# A nanobody against a hemoglobin-like flavoprotein

The starting design was a 121-residue nanobody, modelled against the largely helical surface of a hemoglobin-like flavoprotein from Roseobacteraceae. All structures and binding outcomes here were estimated by computation, and none has been measured.

Target: MPPEQITIVQKSFQKVFLQKAEIANAFYEHLFASMPSARGMFQNDMQQQKEMFATMLVMTVRLLNRQDELAEVAKRLVLVHGRFGVTKDQFLLAGDAVVRALRDVLAEEFTPEVDAAWQQATQELVSRVAVMLPD

Starting nanobody: QVQLQESGGGLVQPGGSLRLSCAASGRIDRFSIMSWFRQAPGKEREFVAVATAGGGSRFYADSVQGRFTVSRDDAKNTVYLQMNSLKPEDTAVYYCAISDIFGPGNRPLYWGQGTQVTVSS

Here is the predicted structure of the unmutated complex.
């Protein structure tokens, strides 16, 4: 991923860092709209799950410029999602939900340049994970 | 494989305090979430508290907010639960758990064997 694209993602995320709870809310709304069956994975304590997602997102965005650490993130995503039976197509839907959530929260700051940077960042990570998940 | 060993449970009067410990053997890293759950007799296991690594986030169930504090000692691979202002409804077996930050929080990868906490006058 080009360094300028990483910078765009990290700077745009910094603008909404205090709104990470709103990003988590929007993510799960989009995820459950596109994949209603996913609700069963999170039946209890959605507030805890949203805070874990927000923490995970902050950590991952901070690691975008560290390729060795990002590779470890991808391995962990494969391990966890494979253990819970998440398919390639389901994981792709989750990746789309992340970008949709950021679009909702960044609003007018989600310019075509910011959109393209987030699409590239999620595509690179999501593609690396998805090819290792079952169909 | 990670193994978890809880300690520090016991009998305490209402209003008292206890400190639980959970030592982990095996690899724990910055993506590992250490958490506490509890199960009272006849009830389902419920979330109590969670700590992410590196001075990260701490989250609590509403029923314990302001009374319980979770902390981690990464050098010892140990998580603690300081329980203050204990109430009879806090009586339960307390379980330590390890989850991955990338997974569902209600489905930990590893569980400890539990430690009994009894709050009784």
């Amino acid at each position: 991923m080009p360094p300028e694209q990483i910078t765009i993602v990290q700077k745009s995320f910094q603008k909404v860092f205090l709104q990470k709870a709103e990003i988590a809310n929007a993510f799960y709304e989009h995820l459950f709209a596109s994949m209603p069956s996913a609700r069963g994975m999170f039946q209890n304590d959605m507030q805890q799950q949203k805070e874990m997602f927000a923490t995970m997102l902050v950590m991952t965005v901070r690691l975008l410029n560290r390729q060795d650490e990002l590779a470890e993130v991808a391995k962990r995503l494969v391990l966890v999602h494979g253990r819970f039976g998440v398919t390639k197509d389901q994981f792709l839907l989750a990746g789309d939900a992340v970008v949709r959530a950021l679009r909702d929260v960044l609003a007018e700051e989600f310019t075509p340049e910011v959109d393209a940077a987030w699409q590239q960042a999620t595509q690179e990570l999501v593609s690396r994970v998805a090819v290792m998940l079952p169909d | 494989q990670v193994q978890l060993q809880e300690s520090g449970g016991g009998l305490v009067q209402p209003g008292g305090s206890l400190r639980l410990s959970c030592a982990a053997s095996g690899r724990i890293d910055r993506f590992s979430i250490m958490s506490w759950f509890r199960q009272a007799p006849g009830k389902e296991r419920e979330f109590v508290a969670v700590a992410t690594a590196g001075g990260g986030s701490r989250f609590y169930a509403d029923s314990v907010q302001g009374r319980f504090t979770v902390s981690r000692d990464d050098a010892k691979n140990t998580v603690y639960l300081q329980m203050n202002s204990l109430k009879p409804e806090d009586t339960a077996v307390y379980y330590c758990a390890i989850s991955d930050i990338f997974g569902p929080g209600n489905r930990p990868l590893y569980w400890g064997q539990g430690t009994q906490v009894t709050v009784s006058s």

Residues are numbered sequentially along each chain, without an antibody numbering scheme. The nanobody's CDR3 loop made most of the contacts, reaching target residues from Gln49 to Phe84. CDR1 lay beside the target's Met59, Leu63 and Arg76, while CDR2 and the framework touched its Glu51 and Gln48, respectively.

Each round began from the best design so far and was judged against it. Swapped residues always belong to the nanobody, and their contact partners to the target.

## CDR1 and the start of CDR3

Round 1 changed phenylalanine 31 to methionine, in CDR1. The ring had rested against Met59, Leu63, Val73 and Arg76. The swap was predicted to be deleterious. The variant could not be placed reliably on the target; perhaps a flexible chain filled this patch less well than a broad, rigid ring.

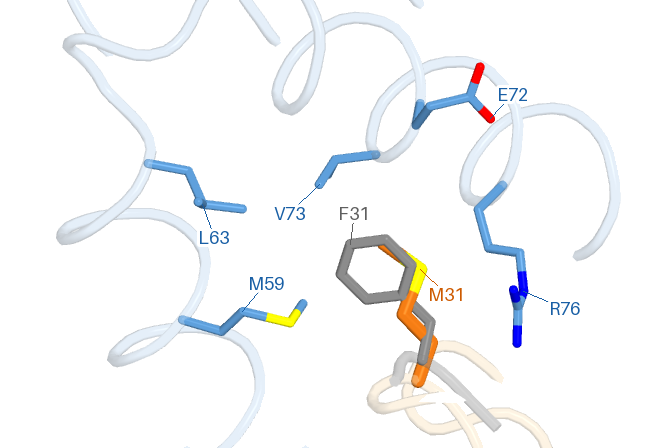
Phenylalanine 31 to methionine near Met59, Leu63, Val73 and Arg76, with the old side chain gray, the new one orange and target residues blue. Only one of the repeated predictions is pictured each time, with dashes for its possible hydrogen bonds; a bond that most other predictions lack is treated as absent in the text.

Round 2 changed aspartate 100 to leucine, at a CDR3 position that formed a salt bridge with Arg76 and touched Val80. Predicted binding was much weaker, and no dependable binding geometry emerged. Leucine is similar in size but uncharged, so the lost charge pairing was the likely cause.

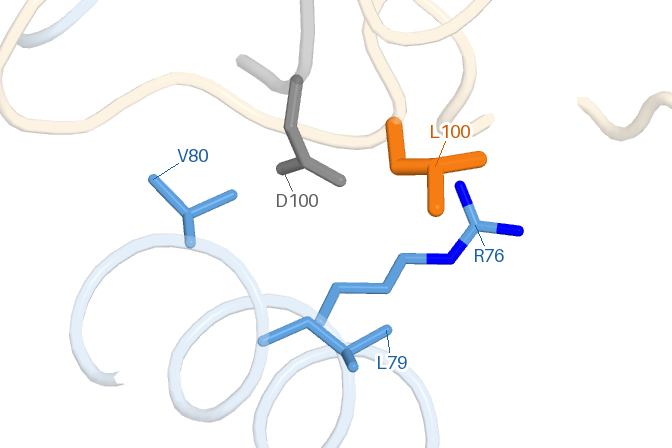
Aspartate 100 to leucine, beside the target's Arg76, Leu79 and Val80.

Round 3 combined serine 32 to threonine, aspartate 100 to threonine and proline 104 to valine. Ser32 had no steady partner, Asp100 paired with Arg76, and Pro104 lay against Phe84. The variant scored below the best design so far, with its position uncertain. Removing the acid may have contributed, but the three effects could not be separated.

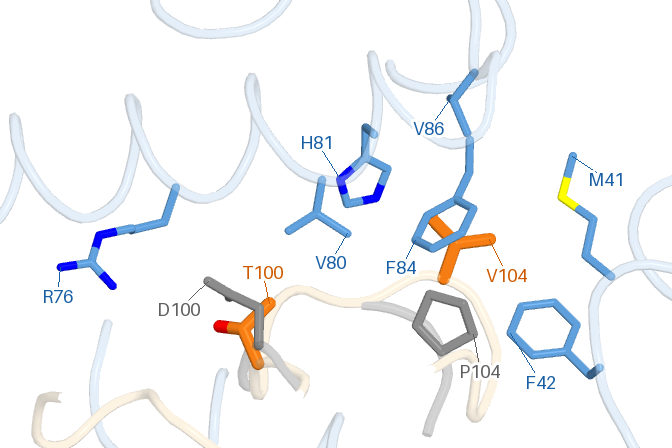
Proline 104 to valine and aspartate 100 to threonine, with the target's Arg76, Val80, His81 and Phe84.

In round 4, the swaps were aspartate 29 to serine, arginine 30 to leucine and aspartate 100 to glycine. Both aspartates had formed salt bridges with Arg76, although Asp29 also sat near the like-charged Glu72. Arg30 had paired with Glu69. Together the swaps were predicted to be strongly deleterious. No trustworthy complex was obtained, plausibly because Arg76 had lost both acidic partners.

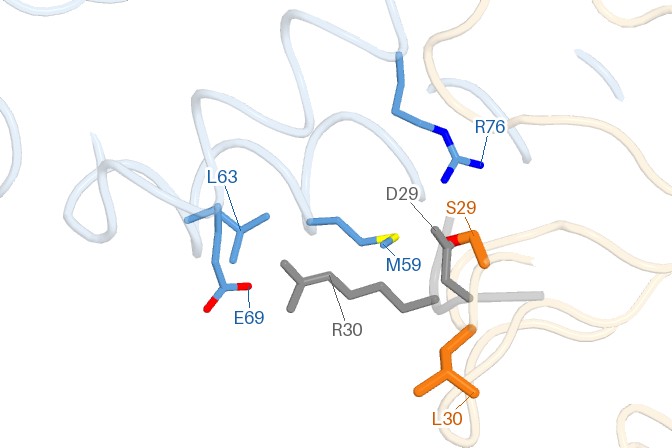
Arginine 30 to leucine and aspartate 29 to serine, laid onto the earlier design's pose near the target's Met59, Glu69 and Arg76.

Round 5 made the swap of arginine 30 to leucine alone, removing the charge that paired with Glu69. It was predicted to be neutral and was not kept. Leucine only grazed Met59, while the nanobody's Thr52 and Asn106 gained contact with Met52, and its Leu109 backbone hydrogen-bonded to Arg83. The Glu69 salt bridge thus seemed dispensable, pointing to the aspartate swaps as the trouble in round 4.

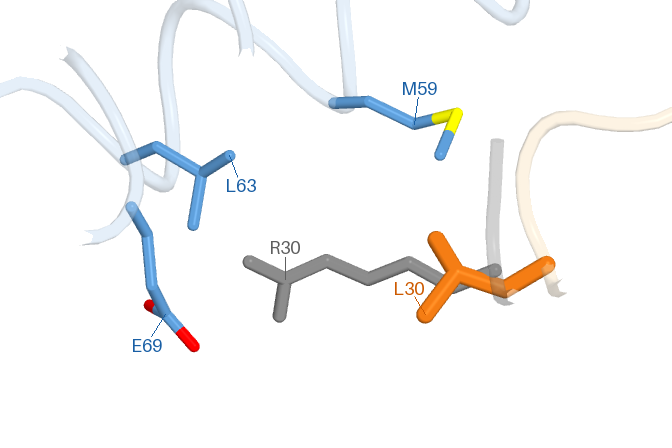
Arginine 30 to leucine, near the target's Met59, Leu63 and Glu69.

## The middle of CDR3

Round 6 brought together serine 57 to glycine in CDR2, isoleucine 101 to leucine and glycine 103 to alanine. Ile101 had lain against Thr55 and Met56. Ser57 had only brushed Thr55, and Gly103 had brushed Gln49, Met52 and Val80. Predicted binding was stronger, and this became the best design so far.

Gly57 had no steady partner, Leu101 added contact with Met52, and Ala103 settled against Val80. The nanobody's Val50, Thr52 and Asn106 also met the target's Met52. Closer nonpolar packing was a plausible explanation, though no single swap could be credited.

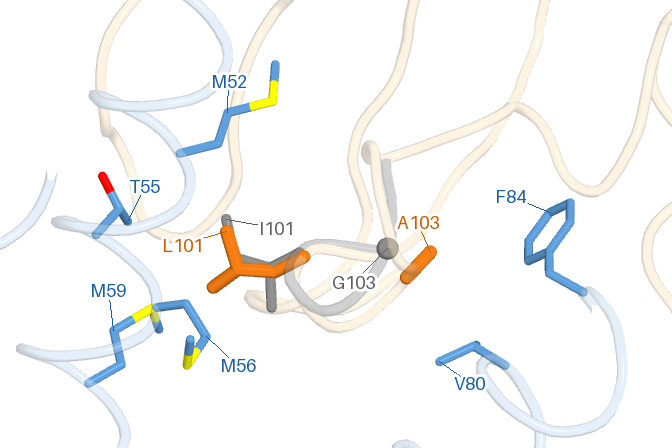
Isoleucine 101 to leucine and glycine 103 to alanine, with the target's Met52, Thr55, Met56 and Val80.

Round 7 changed phenylalanine 102 to tyrosine, where the ring sat among Met56, Val73, Arg76 and Leu77. The swap was predicted to be beneficial and was carried forward. Tyrosine kept those neighbors and added a hydrogen bond to Thr60. Elsewhere in the nanobody, Pro104 reached Met41 and Val86, while Phe31 lost Val73. The hydroxyl probably helped because it found a polar partner in an otherwise greasy site.

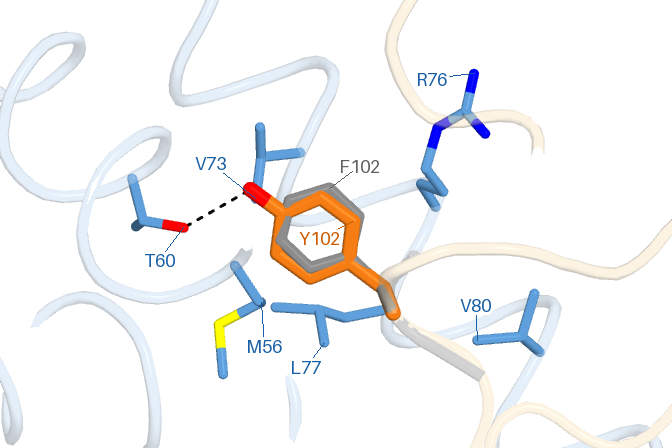
Phenylalanine 102 to tyrosine, among the target's Met56, Thr60, Val73, Arg76 and Leu77.

## The far end of CDR3

In round 8, the swap was proline 108 to phenylalanine. The proline had made only glancing contact with Phe84. The variant scored below the best design so far. The new ring merely skimmed Gln43 and Phe84, so the contacts explained little; proline may have been holding the loop in shape.

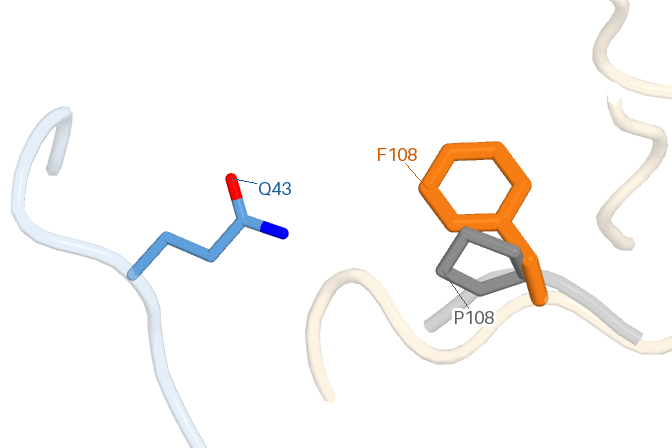
Proline 108 to phenylalanine, near the target's Gln43.

Round 9 changed leucine 109 to glutamine. Leucine had nestled against Arg83 and Phe84, with a backbone hydrogen bond to Arg83. Predicted binding was weaker. Glutamine lost that bond and only brushed Val80 and Arg83. The nanobody's Pro104 also lost Met41 and Val86, although Phe31 regained Val73. A polar side chain seemed to support this end of the loop poorly.

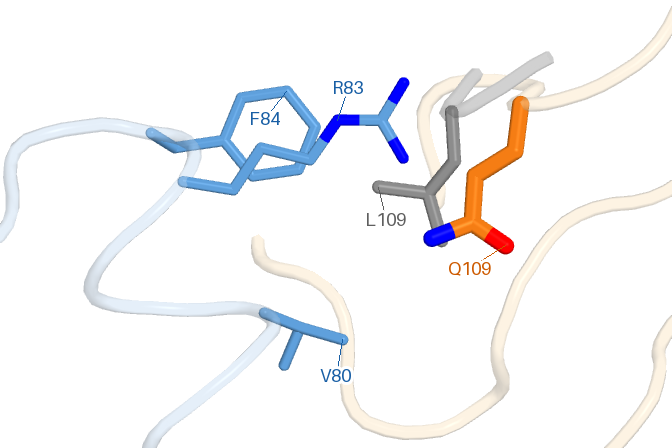
Leucine 109 to glutamine, beside the target's Val80, Arg83 and Phe84.

## Around the target's methionines and Phe84

Round 10 changed leucine 101 to isoleucine, restoring the starting residue. By then, leucine lay against only Thr55 and Met56. This variant scored above the best design so far and replaced it. Isoleucine touched both residues and Met52 as well, perhaps because its branching fitted better. This suggested that round 6 had owed its gain to one or both of its other swaps.

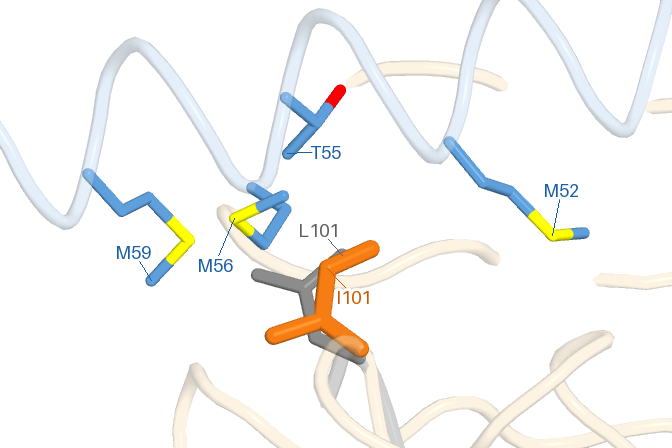
Leucine 101 to isoleucine, with the target's Met52, Thr55, Met56 and Met59.

Round 11 changed phenylalanine 31 to aspartate, where the ring covered Met59, Leu63 and Arg76. Predicted binding was far weaker, and the model gave no reliable placement. Despite the nearby arginine, a small charged group probably suited this mostly nonpolar patch badly. As in round 1, the site appeared to prefer the ring.

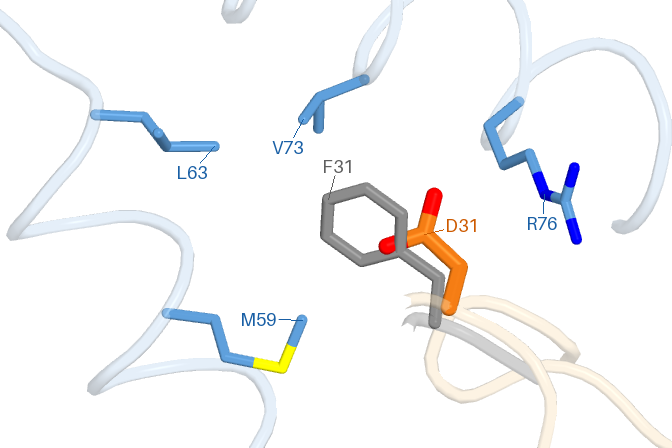
Phenylalanine 31 to aspartate, near the target's Met59, Leu63, Val73 and Arg76.

Round 12 changed valine 50 to isoleucine, at a CDR2 position touching Met52. The swap was predicted to be neutral, so valine stayed. Isoleucine kept the same partner, and the nanobody's Arg107 gained contact with Met41. The extra carbon apparently fitted without adding much.

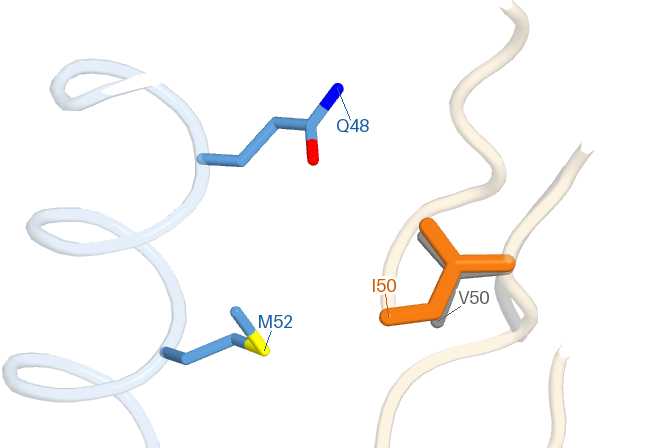
Valine 50 to isoleucine, beside the target's Gln48 and Met52.

In round 13, the swap was proline 104 to serine. Proline had been surrounded by Met41, Val80, His81, Phe84 and Val86. The variant scored far below the best design so far. Serine only skimmed Phe42, Gln49 and His81. The nanobody's Gly105 gained a backbone hydrogen bond to Gln49, but its Asn106 lost Gln49 and Met52, and its Phe59 lost Gln48. Proline probably both filled the pocket and fixed the turn of the loop.

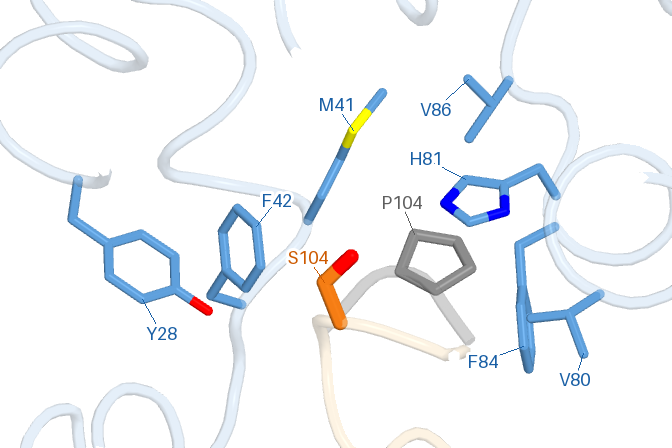
Proline 104 to serine, among the target's Met41, Phe42, Val80, His81, Phe84 and Val86.

Round 14 combined isoleucine 33 to alanine, alanine 53 to glycine and tyrosine 102 to leucine. Ile33 had touched Met52, Ala53 had grazed Thr55 and Met59, and Tyr102 had contacted Met56, Val73 and Leu77 while hydrogen-bonding to Thr60. The set was predicted to be strongly deleterious.

Ala33 now scarcely reached Met52, and Gly53 only brushed Met59. Leu102 lay against Met56, Arg76 and Leu77, without the Thr60 bond. New contacts from the nanobody's Ile101 to Met59 and Gly105 to Gln49 evidently did not compensate. All three residues had shrunk, and any of them could have contributed.

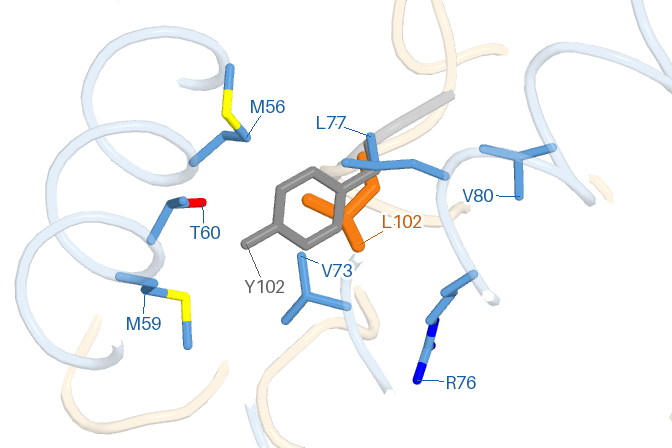
Tyrosine 102 to leucine, with the target's Met56, Thr60, Val73, Arg76 and Leu77.

Round 15 changed leucine 109 to isoleucine, at the position that lay against Arg83 and Phe84 and bonded to Arg83 through its backbone. Predicted binding was about the same, and leucine was retained. Isoleucine kept both neighbors without the hydrogen bond. Taken with round 9, this suggested that nonpolar packing mattered more here than the bond.

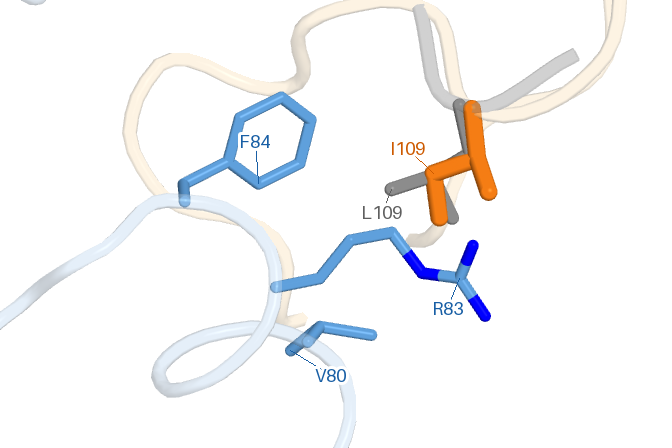
Leucine 109 to isoleucine, beside the target's Val80, Arg83 and Phe84.

## The whole interface

The best design overall came from round 10. It differed from the start by serine 57 to glycine, phenylalanine 102 to tyrosine and glycine 103 to alanine. Its predicted binding was much stronger than the starting design's, and its modelled interface was moderately confident.

Final nanobody: QVQLQESGGGLVQPGGSLRLSCAASGRIDRFSIMSWFRQAPGKEREFVAVATAGGGGRFYADSVQGRFTVSRDDAKNTVYLQMNSLKPEDTAVYYCAISDIYAPGNRPLYWGQGTQVTVSS

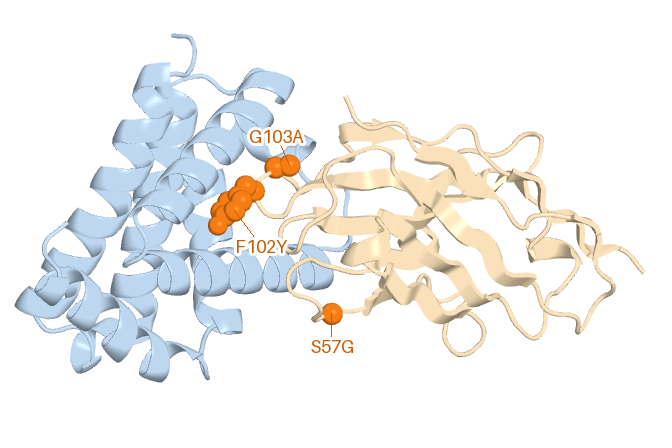
The final complex, with the target pale blue, the nanobody pale orange and the side chains that differ from the start as orange spheres.

The predictions favored a binder whose CDR3 covered the target's nonpolar surface and satisfied the polar groups within it. That meant an acid at position 100 facing Arg76, isoleucine at 101 against Met52 and Met56, tyrosine at 102 reaching Thr60, and proline at 104 in the pocket beside Phe84. Alanine at 103, against Val80, belonged to a beneficial set but was never tested alone. The predictions also preferred phenylalanine at 31 over Met59 and Leu63, proline at 108, and leucine or isoleucine at 109.

Binder positions 30 and 50 each tolerated a nonpolar replacement without gain. The changes to avoid, on these predictions, were removing the charge at 100, giving up the ring at 31, replacing the proline at 104 or 108, putting a polar side chain at 109, and shrinking several contact residues at once.